Student: How can a minibinder grip a surface crowded with arginines? That is the problem at this site on an acyl dehydratase from Actinomycetes, where strands and loops mix positive charges with a few nonpolar patches.

The target sequence is MSDTGTGGVRWAEDVEVGAVVDLGSYTVTREEILDFAGHWDPQVFHLDEQVAAAGHFGELIASGIHTLAVYQRLSVLGAYTGWAVLAGRRLRSVEFLAPVTAGTTLYGELTVTDVDLSRPGRSLAVTRGRLHDGERDVLTVELEAYLRRRPTT

The starting binder is NRDPDDTPLDRAFDDAAEAAVRVFDAGGSYEDVRAAVQRVADGNPLMREHLSTDREMRDWIVIVLKRYEPKMRPAAQAALERLVQ

Predicted complex (target, then binder):
Amino acid sequence: MSDTGTGGVRWAEDVEVGAVVDLGSYTVTREEILDFAGHWDPQVFHLDEQVAAAGHFGELIASGIHTLAVYQRLSVLGAYTGWAVLAGRRLRSVEFLAPVTAGTTLYGELTVTDVDLSRPGRSLAVTRGRLHDGERDVLTVELEAYLRRRPTT
Amino acid sequence: NRDPDDTPLDRAFDDAAEAAVRVFDAGGSYEDVRAAVQRVADGNPLMREHLSTDREMRDWIVIVLKRYEPKMRPAAQAALERLVQ
């Protein structure tokens, strides 16, 4: 029973190291692969199905940055929206482990790996994120966020 | 405050905490502490937003002062007890 907050807000003190959150899933469509890459990562193997089919991966694949954005969306909707988040601090690491093709459903998981309250002026949560396609890991990410502490009154 | 991994916000929090403790331990009032913290916060947009209300500022100051209370002079410890009533 990790969600005990009245009104749903979890303060830094309420986020438990070791907690695992199922973030649900997201299906990546062909149309969004082309749209994302056209705006943010316009490499031909993300944009041109004929070039991608002739290339190393053999078919159109999503940008790695797009898969990170999918994780971010799932992590917000499944966890951070219920936390007293002040701001992101940094992405410690991102690993791109497998390609993502059109129609792939990605499943997200967030693990709280640390909560640092040792500096009283700040509160830091560290999370490890994971996306998989049901067969293999696609992406892992370690992210730091500043959280607010419970009001004293 | 020389940690190479610190962000500007990390440094601002540490600087404000140091100022708060120094002012309060020296006999400063809550308003003296608040002014010292506000000066630091005004230099960092995220910190300024984080401490934008009287309640947020007071809560933050109390959390900081309580953390360092065991190392304060007895007069400051007594003052902190009165502040948190």

Tutor: Carboxylates can pair with arginines, and nonpolar side chains can cover the patches, provided the geometry fits. All structures and outcomes here are computed, with none measured in the laboratory.

Student: Take binder mutation R67L. In helix 4, R67 rests against the target's P120.

Tutor: Predicted binding is unchanged. Leucine also lies against the proline, as binder A17 now does, so this contact seems not to need a charge. The parent sequence, our best so far, stays.

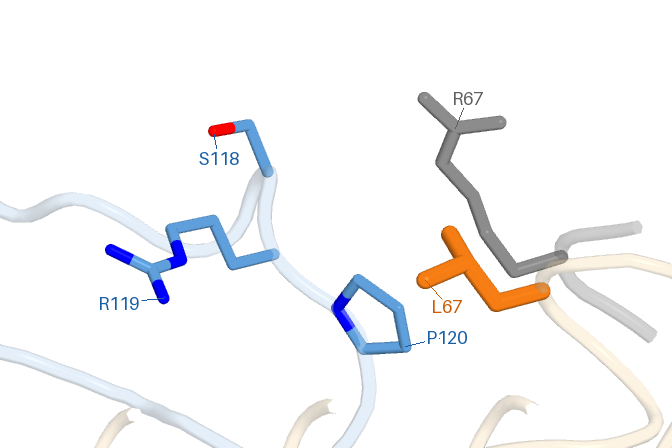
R67L is shown near target S118, R119 and P120, with the old side chain gray, the new one orange and target residues blue. Only one of the repeated predictions is pictured each time, with dashes for its possible hydrogen bonds; the discussion ignores those that don't recur across predictions.

Student: What about D10I? In helix 1, D10 forms salt bridges with target R89 and R122 and a hydrogen bond to Y146.

Tutor: Predicted affinity falls sharply. No reliable binding arrangement emerges, probably because isoleucine can neither pair with arginines nor accept that hydrogen bond.

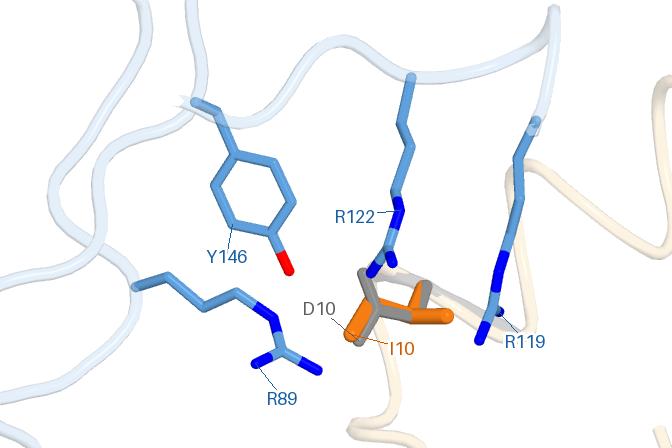
D10I, overlaid on the parent's pose, is shown with target R89, R119, R122 and Y146.

Student: And N1S? The binder's first residue has no lasting contact with the target.

Tutor: Predicted affinity holds level. Serine finds no steady partner either.

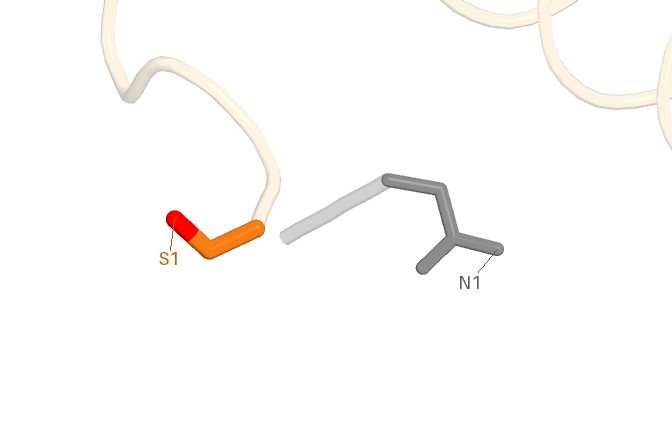
N1S is shown with the parent overlaid on the new pose and no target residue close enough to draw.

Student: D10N puts an amide where the carboxylate meets target R89, R122 and Y146.

Tutor: That candidate underperforms in silico. The binder sits differently, with N10 against target R119. Asparagine has nearly the same shape, which suggests that the charge helps fix the original placement.

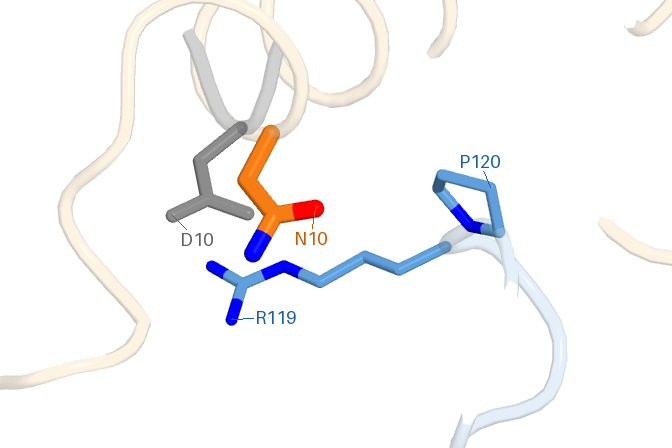
D10N is shown near target R119 and P120, with the parent overlaid on the new pose.

Student: How does D59S fare? In helix 4, D59 touches target P151 and hydrogen bonds to T152, including its backbone.

Tutor: Predicted binding is improved, and this becomes the parent sequence. Serine keeps only the backbone hydrogen bond, and binder R67 leaves P120. Fewer contacts don't explain a gain, though a small neutral group may be cheaper to shield from water.

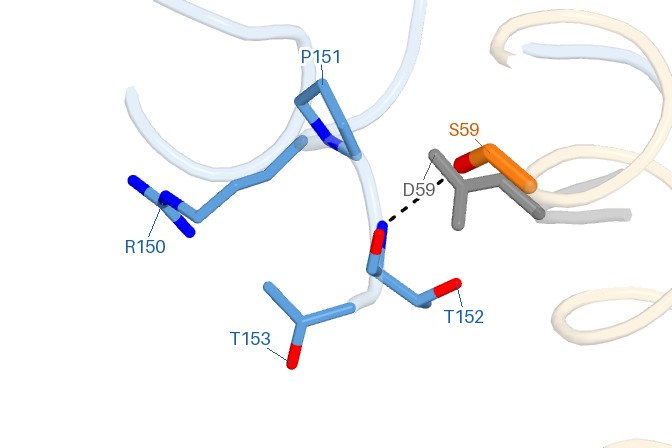
D59S is shown beside target R150, P151, T152 and T153.

Student: On that background, D10E lengthens the acid that links target R89, R122 and Y146.

Tutor: It brings a large predicted loss, with no dependable placement of the binder. Charge alone appears insufficient, as the extra methylene may push the carboxylate out of register.

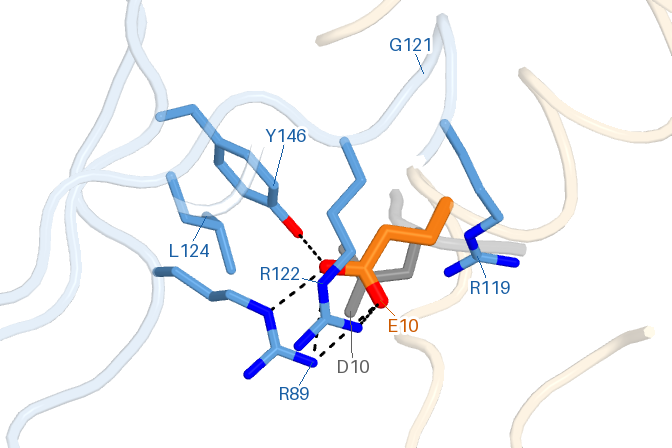
D10E is shown with target residues including R89, R122 and Y146.

Student: D14E makes the same swap further along helix 1, where D14 pairs with target R119.

Tutor: Here predicted binding is about the same. Glutamate only grazes R119, while binder R67 returns to P120. The salt bridge looks dispensable, perhaps because binder D6 also pairs with R119.

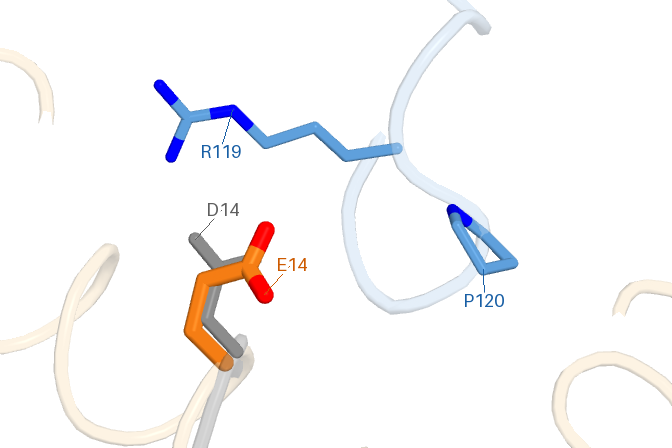
D14E is shown near target R119 and P120.

Student: What of I63L? In helix 4, I63 lies against target R149 and T152.

Tutor: There is no clear predicted change. Leucine keeps R149 but loses T152, and binder F13 picks up target Y146. Either aliphatic shape seems acceptable.

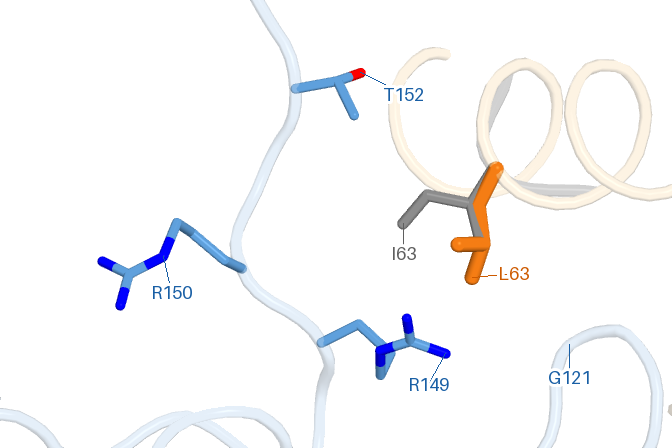
I63L is shown with target G121, R149, R150 and T152.

Student: Consider H50F, in helix 3, where histidine nestles against target L86 and R148.

Tutor: Predicted binding is weaker. Phenylalanine keeps both neighbors and hydrogen bonds to R148 through its backbone, but binder D10 loses its close packing with R122. The larger, nonpolar ring may disturb the fit.

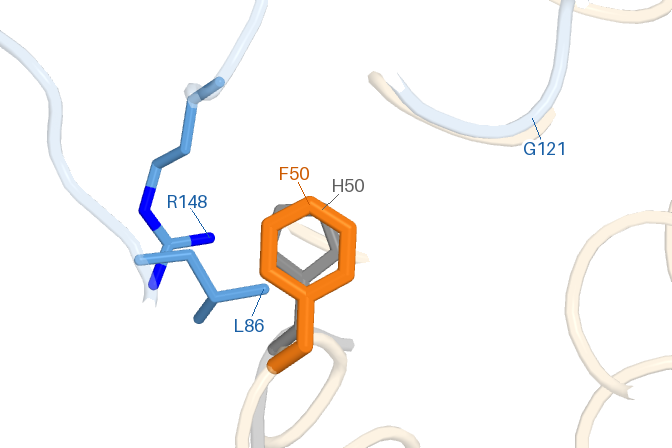
H50F is shown with target L86, G121 and R148.

Student: T7N changes the loop before helix 1. T7 leans on target R89 and hydrogen bonds to Y146.

Tutor: Predicted affinity falls. Asparagine retains the hydrogen bond but loses the R89 contact, so threonine's methyl group probably provides useful packing.

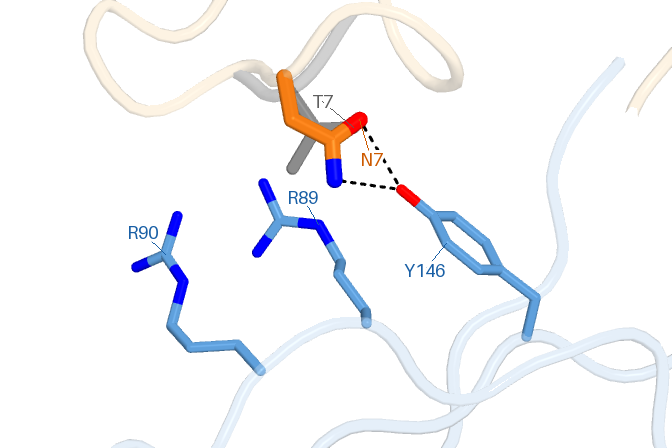
T7N is shown with target R89, R90 and Y146.

Student: And H50I, replacing the ring against target L86 and R148 with a branched chain?

Tutor: Predicted binding is greatly reduced. Isoleucine touches only L86, and binder S59 loses its hydrogen bond to T152. Together with phenylalanine, this suggests that a flat ring helps engage R148, and that histidine's size or polarity suits it best.

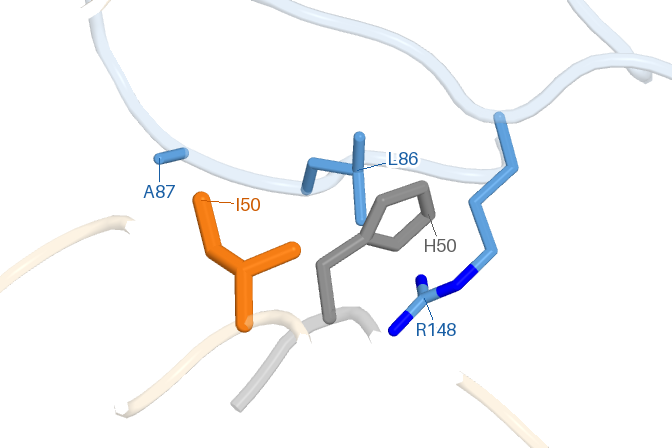
H50I is shown with target L86, A87 and R148.

Student: D10W offers an indole in place of the acid held by target R89, R122 and Y146.

Tutor: The candidate underperforms badly in silico and yields no trustworthy complex. Aromatic rings can stack with arginine, but this spot apparently needs a short, charged side chain.

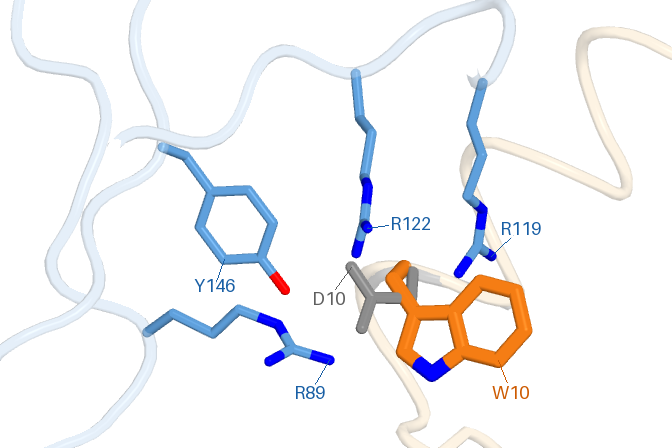
D10W, overlaid on the parent's pose, is shown with target R89, R119, R122 and Y146.

Student: What happens with R58Y? In helix 4, R58 just brushes target T153.

Tutor: Predicted affinity stays about level. Tyrosine merely skims T152, while binder F13 gains target Y146 and binder I63 loses T152. The position seems peripheral.

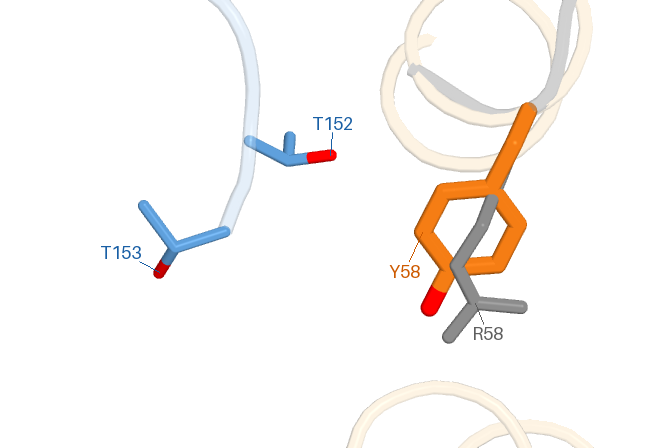
R58Y is shown near target T152 and T153.

Student: D14Y puts a phenol where aspartate pairs with target R119.

Tutor: Predicted affinity drops steeply, and the binder's placement becomes uncertain. Glutamate was tolerated without the salt bridge, so tyrosine's bulk or the missing negative charge is a likelier cause than losing that one pairing.

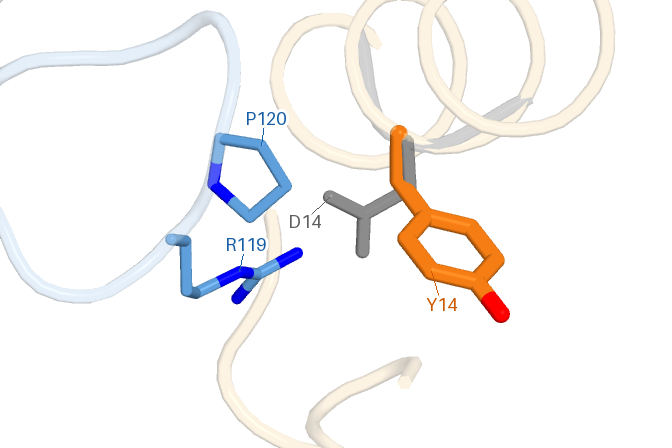
D14Y, overlaid on the parent's pose, is shown near target R119 and P120.

Student: How about F13L? In helix 1, F13 covers target G121 and R122.

Tutor: Predicted binding is essentially unchanged. Leucine covers both, binder D3 pairs with target R119, and binder R67 touches P120. An aromatic ring appears unnecessary here.

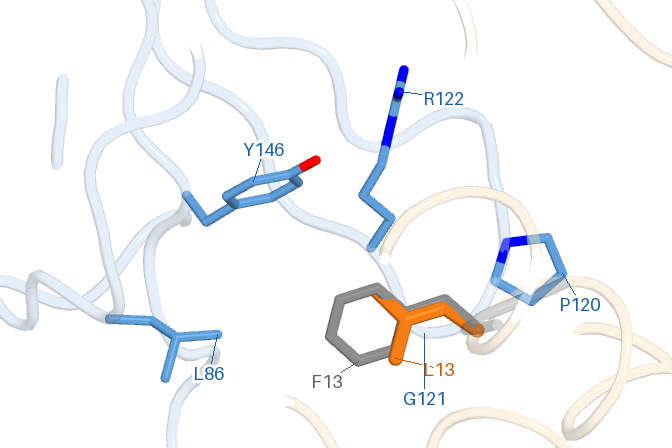
F13L is shown with target residues including G121, R122 and Y146.

Student: And R67H? In the current parent sequence, R67 hydrogen bonds to the backbone of target S118.

Tutor: This gives a predicted gain and is carried forward. Histidine trades that bond for contact with P120. Leucine also touched P120, without benefit in the starting binder, so ring shape may matter more than simply removing a positive charge, although the backgrounds differ.

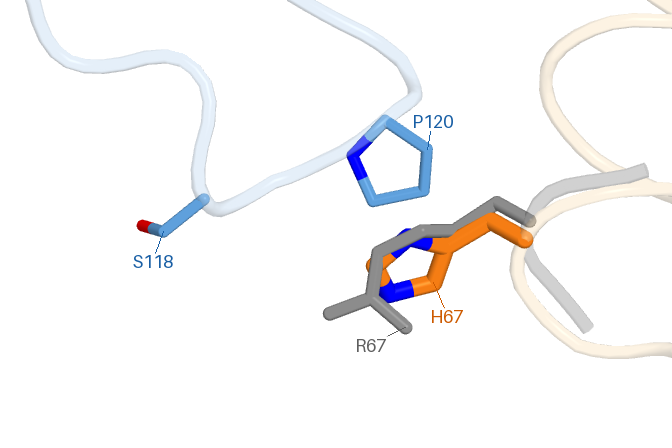
R67H is shown near target S118 and P120.

Student: Which design comes out best overall?

Tutor: D59S/R67H, whose predicted binding is far stronger than the starting binder's, with a confidently modelled interface.

Its sequence is NRDPDDTPLDRAFDDAAEAAVRVFDAGGSYEDVRAAVQRVADGNPLMREHLSTDREMRSWIVIVLKHYEPKMRPAAQAALERLVQ

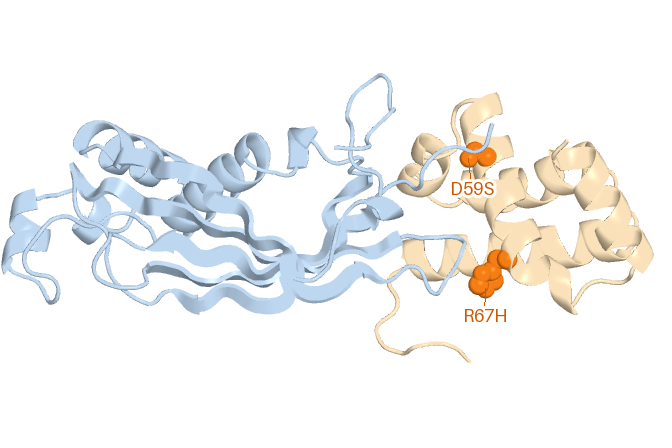
The final complex is shown with the target pale blue, the binder pale orange and the changed side chains as orange spheres.

Student: So what does this target want from a binder?

Tutor: Above all, the predictions favor aspartate at binder position 10, meeting target R89, R122 and Y146, with threonine at 7 alongside and histidine at 50 against L86 and R148. They favor serine at 59 by the T152 backbone and histidine at 67 on P120. Either acid serves at 14, phenylalanine or leucine at 13, and isoleucine or leucine at 63. Binder D5, D6 and E56 also pair with target arginines in the model, and W60 contacts G121, but their importance is untested.

The predictions argue against lengthening or neutralizing D10, putting tyrosine at 14 or asparagine at 7, and making position 50 purely hydrophobic. Despite all its arginines, this site seems to reward a precisely placed acid more than added negative charge.